# Reading a minibinder interface on a DUF6197 protein

The binder studied here covers a patch of helices and loops on a DUF6197 family protein from Bradyrhizobium sp. SZCCHNS3053. The target sequence may be one domain of that protein.

Target: MRKISELLTDARAIIEDKSHWTQEAHARRANGDAVFADDPGAVCFCADGAMRRAAGTTTNAKTGKLIHDDADSQYMSARNYMHVAALRVSGRAAYMGINDGDFDVPGMDPHTAILAVFSAAIDRAKSAEEIGFNGPGSA

Starting binder, 81 residues: MDEKLAFKLLRISIKEAAKNPSAEGIEKLFKVVVLNFPPDIQDKLFEYIEGLEDAKKQKDPKEMKKVLEKLEELVDELEKE

A model of the two together, with the target as the first chain:
Amino acid sequence: MRKISELLTDARAIIEDKSHWTQEAHARRANGDAVFADDPGAVCFCADGAMRRAAGTTTNAKTGKLIHDDADSQYMSARNYMHVAALRVSGRAAYMGINDGDFDVPGMDPHTAILAVFSAAIDRAKSAEEIGFNGPGSA
Amino acid sequence: MDEKLAFKLLRISIKEAAKNPSAEGIEKLFKVVVLNFPPDIQDKLFEYIEGLEDAKKQKDPKEMKKVLEKLEELVDELEKE
């Protein structure tokens, strides 16, 4: 199973190109239709959709809910890192609100802000993954 | 952290969001959960708080009420544990 820092890195990479990033929907087809992150026609994603896609989650088409499997568990862990990182970067824990422009983040547009949240989440995930090897005082 | 205090803060935040379901009200819910609960409890709570955000964005007050009721039921169950 992939490390959470690698999952977050892959998700960030999906939306680093602004043309692959969207707001107000997990994902969109080329015509702008909102779709689930696992839709084969999805071409752009919000932060949450990018994590769902990178984790390889599967949406139950009848219920709209994620199937509870290892991918969903990895997605939920990445999501938790993003909420903590969002709070530290902006004072707002709701990273989806940062993505969608619901909150003003001084000096940053929503795309720039959400990439900064991903970068902070990646750094914290890497630090957590190293704790067992380095101990508290080695950094 | 005092577990009773954490659940008290959460219930207050839920009641505030129910009275004024705004981006700021839902943000306070996320913030309370991030600051006061461990990750396994956060995961359970986030699912419903994200449902509130979705209902707010879709301007669906019936779904908002439904999700708030389920969130309160979940909080009651979690506090028993």

A helical stretch of the target presents R79, N80, H83, V84 and L87. Beyond it come the loop from G91 to A94, then M96, the acidic D100 and D102, and F103. The binder meets this surface with its second and third helices.

All structures and binding effects described here are computed predictions, not measurements. Each mutant carries one new mutation in the binder and is compared with the template, the best design up to that point.

## 1. E53P

What does proline do in place of the binder's E53, in helix 3? The modelled interface deteriorates. The glutamate rests against the target's M96, though near the like charges of D100 and D102. Proline makes no lasting contact, and the binder's K57 loses salt bridges to the target's E24 and D102. Lacking a backbone NH, proline may unsettle the helix.

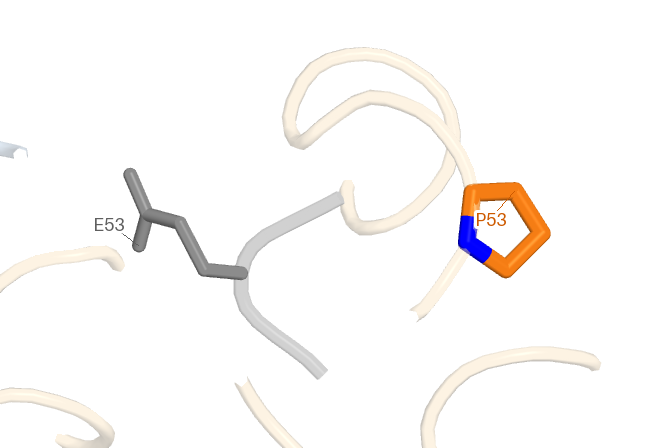
E53P, with the old binder laid onto the new pose, the old side chain gray and the new one orange; target residues, blue in the close-ups, are too distant to appear here. The close-ups each come from a single predicted structure, whose polar contacts are dashed; the text counts only contacts that most of the models share.

## 2. E24H

How does E24H, in the binder's helix 2, fare? This mutant is less likely to bind, by the model. The glutamate forms a salt bridge with the target's R92, whereas histidine only grazes R92 and F103. A mostly neutral ring is probably a poor substitute for a negative charge beside arginine.

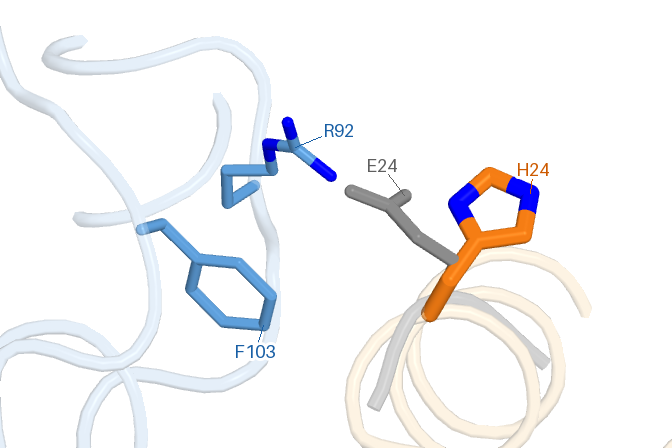
E24H with the target's R92 and F103.

## 3. E24R

And if the same binder position becomes arginine? Predicted affinity decreases sharply. The salt bridge to the target's R92 disappears, and the new side chain finds no stable partner. Reversing the charge plausibly turns attraction into repulsion.

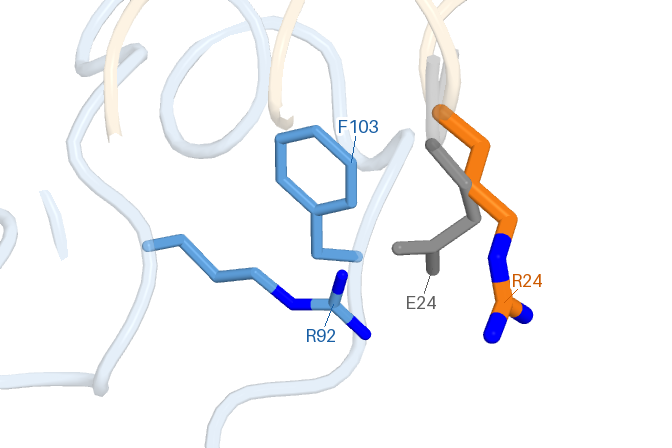
E24R with the target's R92 and F103.

## 4. A23E

What follows from A23E, one step back along helix 2? The mutant is far inferior by the score. The binder's alanine lies against the target's F103, but with glutamate the model cannot place the binder reliably. There are no trustworthy new contacts to read, though a longer, charged side chain may fit badly beside that ring and the acidic D102.

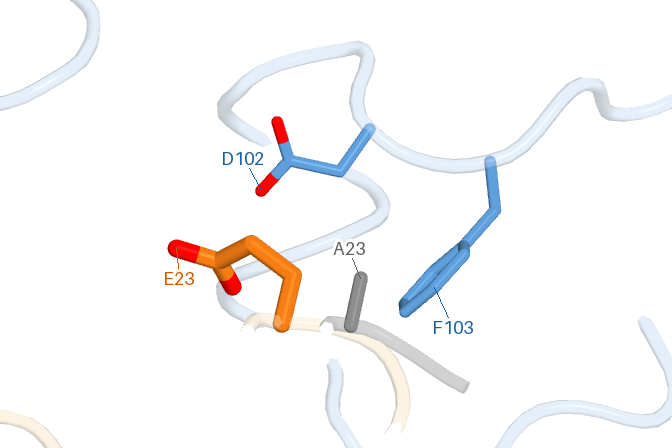
A23E with the target's D102 and F103.

## 5. E53D

What happens when the binder's E53 is shortened to aspartate? The mutation is predicted to boost binding, and this mutant becomes the template. The side chain withdraws from the target's M96 and D100 while staying near D102. Less repulsion may be the benefit, but the contacts explain it only partly, since the binder's K57 also loses its salt bridge to the target's E24.

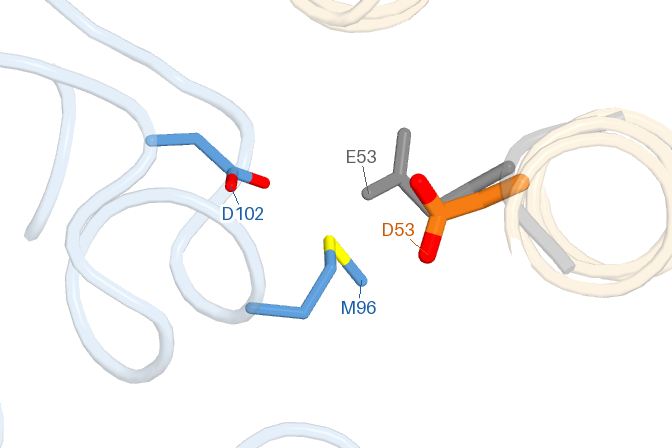
E53D with the target's M96 and D102.

## 6. E27F

How does phenylalanine serve at the binder's E27, in helix 2? Predicted affinity falls steeply. The glutamate sits against the target's R92 and F103 and hydrogen-bonds to the backbone of A93 and A94. With phenylalanine, no dependable binding arrangement emerges. The ring cannot accept those hydrogen bonds and may also crowd the loop.

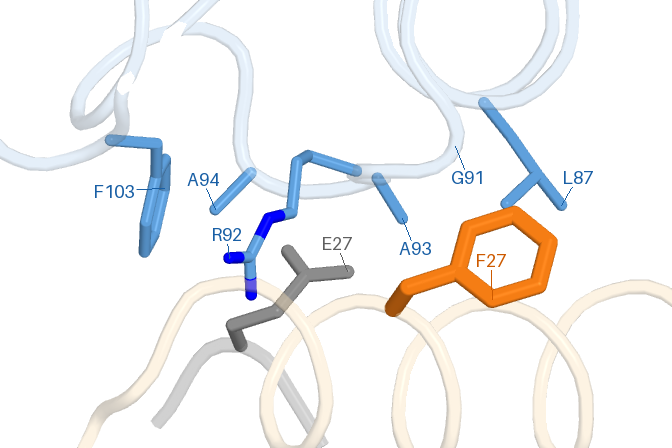
E27F laid onto the earlier design's pose, with the target's L87, G91 to A94 and F103.

## 7. E50N

What is the effect of E50N, in the binder's helix 3? The modelled interface deteriorates. The glutamate bridges to the target's R52 and R79 and touches M96, despite lying near the acidic D48. Shorter, neutral asparagine merely brushes R79 and M96. New contacts elsewhere, including a salt bridge from the binder's K56 to the target's D102, apparently cannot repay the loss of two charge pairs.

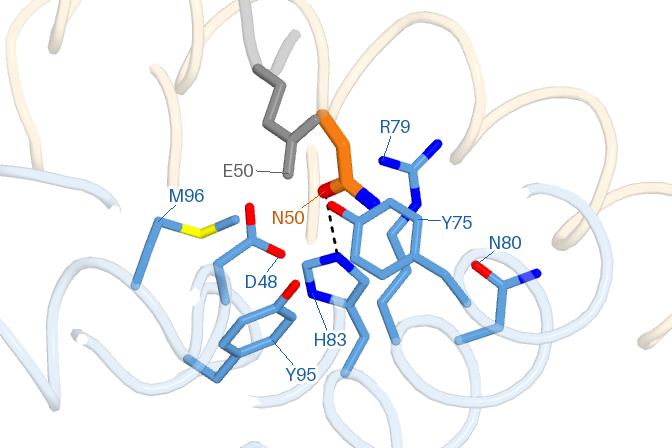
E50N amid target residues including D48, Y75, R79 and M96.

## 8. D43P

What about proline at the binder's D43, earlier in helix 3? The mutation is predicted to diminish binding. Aspartate makes a salt bridge with the target's R79 and a hydrogen bond with N80, while proline simply leans on N80. Losing those polar interactions is the likely cost.

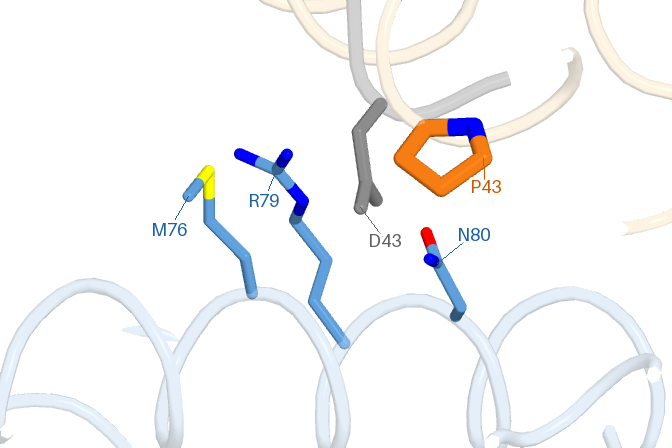
D43P with the target's M76, R79 and N80.

## 9. E24Q

How does the binder respond when its E24 becomes glutamine, similar in shape but uncharged? It is much less likely to bind, by the model. Contact with the target's F103 survives, but the R92 salt bridge does not. Elsewhere, the binder's E27 gains contact with the target's A94, and the binder's V34 leaves the target's H83. So close a substitution points to charge as the important feature.

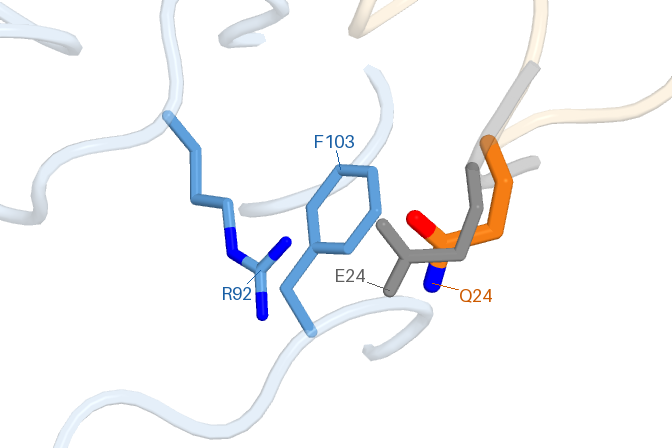
E24Q with the target's R92 and F103.

## 10. L35V

What does trimming the binder's L35 to valine do in helix 2? Predicted affinity is essentially unchanged, and the template stays as it is. Leucine rests on the target's L87, which valine scarcely reaches. This hydrophobic contact seems to contribute little.

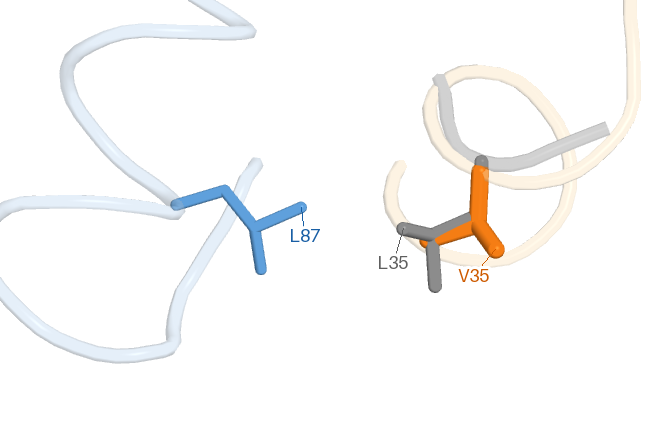
L35V with the target's L87.

## 11. E27Q

What comes of glutamine at the binder's position 27? The mutant is inferior by the score. It keeps the contacts with the target's R92 and F103 and the hydrogen bond to the A93 backbone, but loses the one to A94. The binder's K31 also gives up its hydrogen bond to the target's G91, and the binder's E24 leaves F103. An amide has one accepting oxygen where a carboxylate has two, which may explain the incomplete hold.

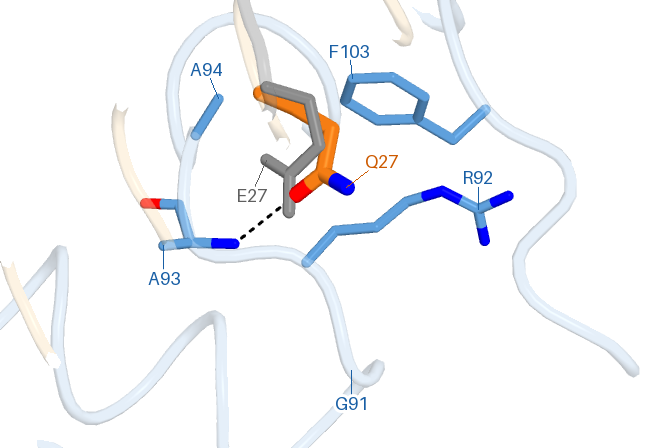
E27Q with the target's G91 to A94 and F103.

## 12. E27W

And tryptophan at that binder position? The modelled interface deteriorates severely. In place of glutamate's hydrogen bonds to the target's A93 and A94, there is no reliable placement of the binder at all. As with phenylalanine, a bulky ring with no accepting oxygen seems ill suited to this loop.

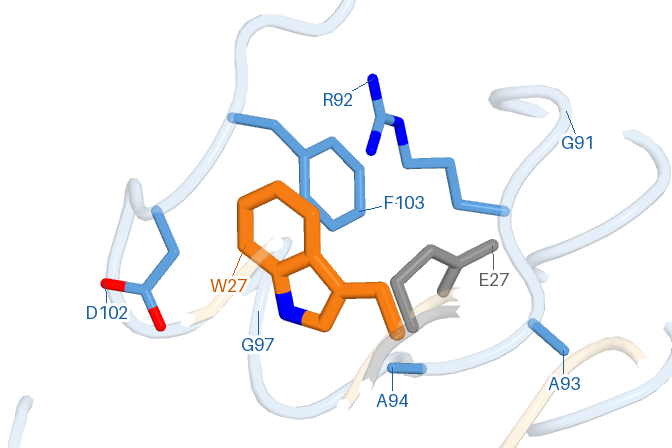
E27W amid target residues including G91 to A94, D102 and F103.

## 13. E24I

How does hydrophobic isoleucine perform at the binder's position 24? It is predicted to diminish binding greatly. Isoleucine still touches the target's F103, and the binder's E27 picks up the target's A94, but the R92 salt bridge is gone. All four replacements tried here lose that bridge, suggesting a common cause. The contacts do not explain why histidine costs least.

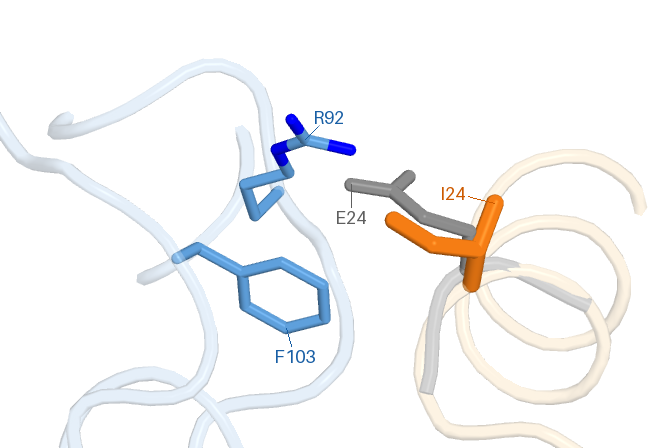
E24I with the target's R92 and F103.

## 14. E27H

What does histidine, a smaller and polar ring, bring to the binder's position 27? Predicted affinity decreases greatly. The side chain touches only the target's F103, giving up R92 and both backbone hydrogen bonds. The binder's A23 and E24 also leave F103, and its K31 loses the bond to the target's G91. Polarity alone seems insufficient without glutamate's shape and paired oxygens.

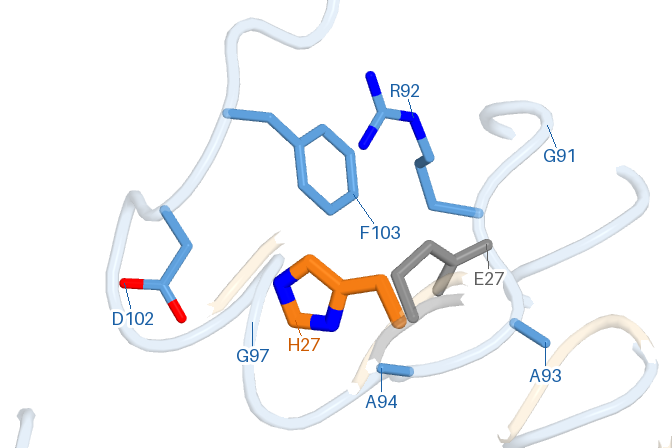
E27H amid target residues including G91 to A94, D102 and F103.

## 15. F30L

What happens when leucine replaces the binder's F30, in helix 2? The mutant is far superior by the score and becomes the template, keeping E53D. Leucine touches the same target residues as phenylalanine: H83, A93, A94 and M96.

The differences appear around it. The binder's E27, E50 and D53 gain contacts with the target's A94, Y75 and M96, respectively. D53 also moves clear of the target's D102, while the binder's V34 leaves H83. A smaller, more flexible hydrophobic side chain may let both helices settle more snugly.

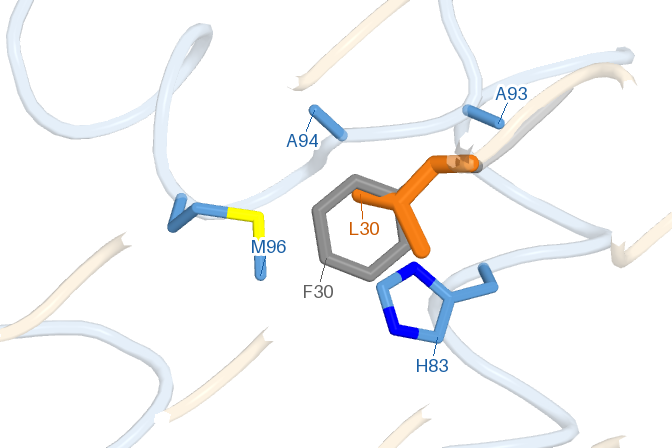
F30L with the target's H83, A93, A94 and M96.

## 16. K57Y

How does K57Y, in the binder's helix 3, compare? Binding becomes far less likely, by the model. Lysine touches the target's E24 and A25 and forms a salt bridge with D100. Tyrosine keeps those neighbours and adds H26 and M96, but offers D100 a hydrogen bond instead of a charge pair.

The binder's V34 and D54 gain contacts, yet its L30 loses the target's M96, its E27 loses contact with A94, and its D43 loses the R79 salt bridge. The wider reach apparently cannot offset the missing charge and these disturbances.

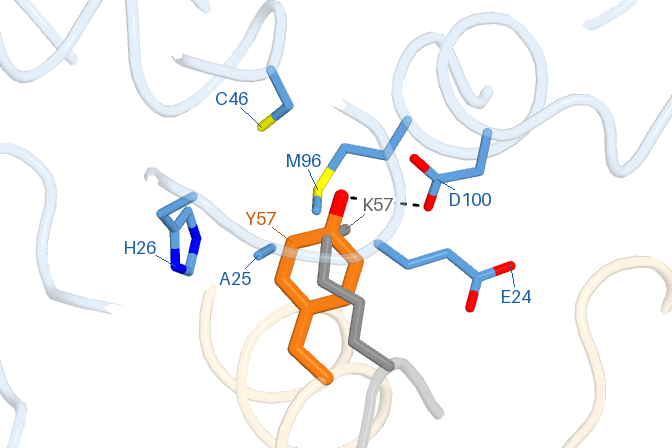
K57Y amid target residues including E24, A25, H26, M96 and D100.

## 17. D43P

What does D43P do now that the template carries L30? Predicted affinity decreases, as it did before. The binder's aspartate bridges to the target's R79, while proline makes only glancing contact with R79 and N80. The binder's K56 also loses salt bridges to the target's E24 and D100, and its K70 approaches the like charge of the target's K65. The lost R79 bridge is common to both backgrounds, though proline's effect on the backbone may contribute.

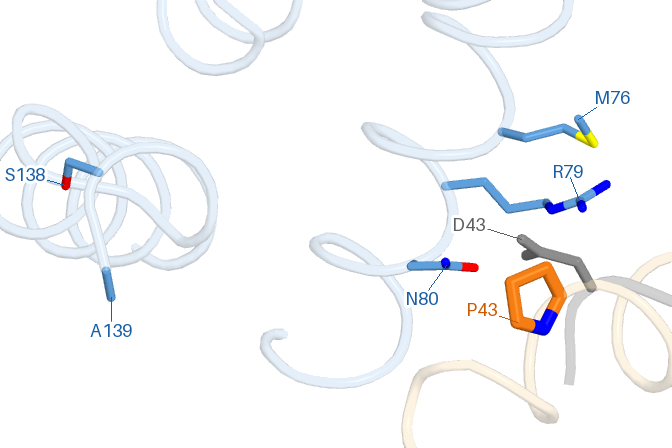
D43P with target residues including M76, R79 and N80.

## What this target wants from a binder

The best design combines E53D+F30L. It is far superior to the starting binder by the score, and its interface is predicted with confidence.

Final binder: MDEKLAFKLLRISIKEAAKNPSAEGIEKLLKVVVLNFPPDIQDKLFEYIEGLDDAKKQKDPKEMKKVLEKLEELVDELEKE

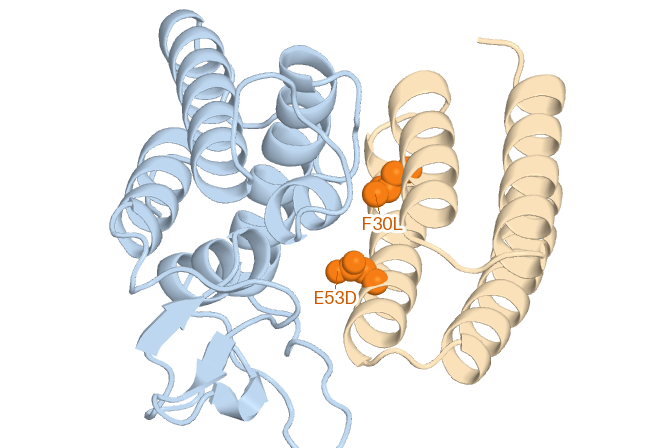
The final complex, with the target pale blue, the binder pale orange and the side chains that differ from the start as orange spheres.

On the binder's helix 2, the predictions favor a small alanine at 23 against the target's F103, glutamate at 24 to pair with R92, and glutamate at 27 to hydrogen-bond with the backbone of A93 and A94. At 30, they strongly prefer leucine to phenylalanine against the target's H83, A93, A94 and M96. Position 35 accepts leucine or valine about equally.

On helix 3, they favor acids at 43 and 50, where D43 pairs with the target's R79 and E50 with both R52 and R79. Near the target's acidic D100 and D102, they prefer the shorter aspartate at 53 and a positive lysine at 57.

The predictions argue against proline at the binder's 43 or 53, glutamate at 23, rings at 27 and tyrosine at 57. They also discourage neutralizing the acids at 24, 27 and 50, even with similarly shaped amides.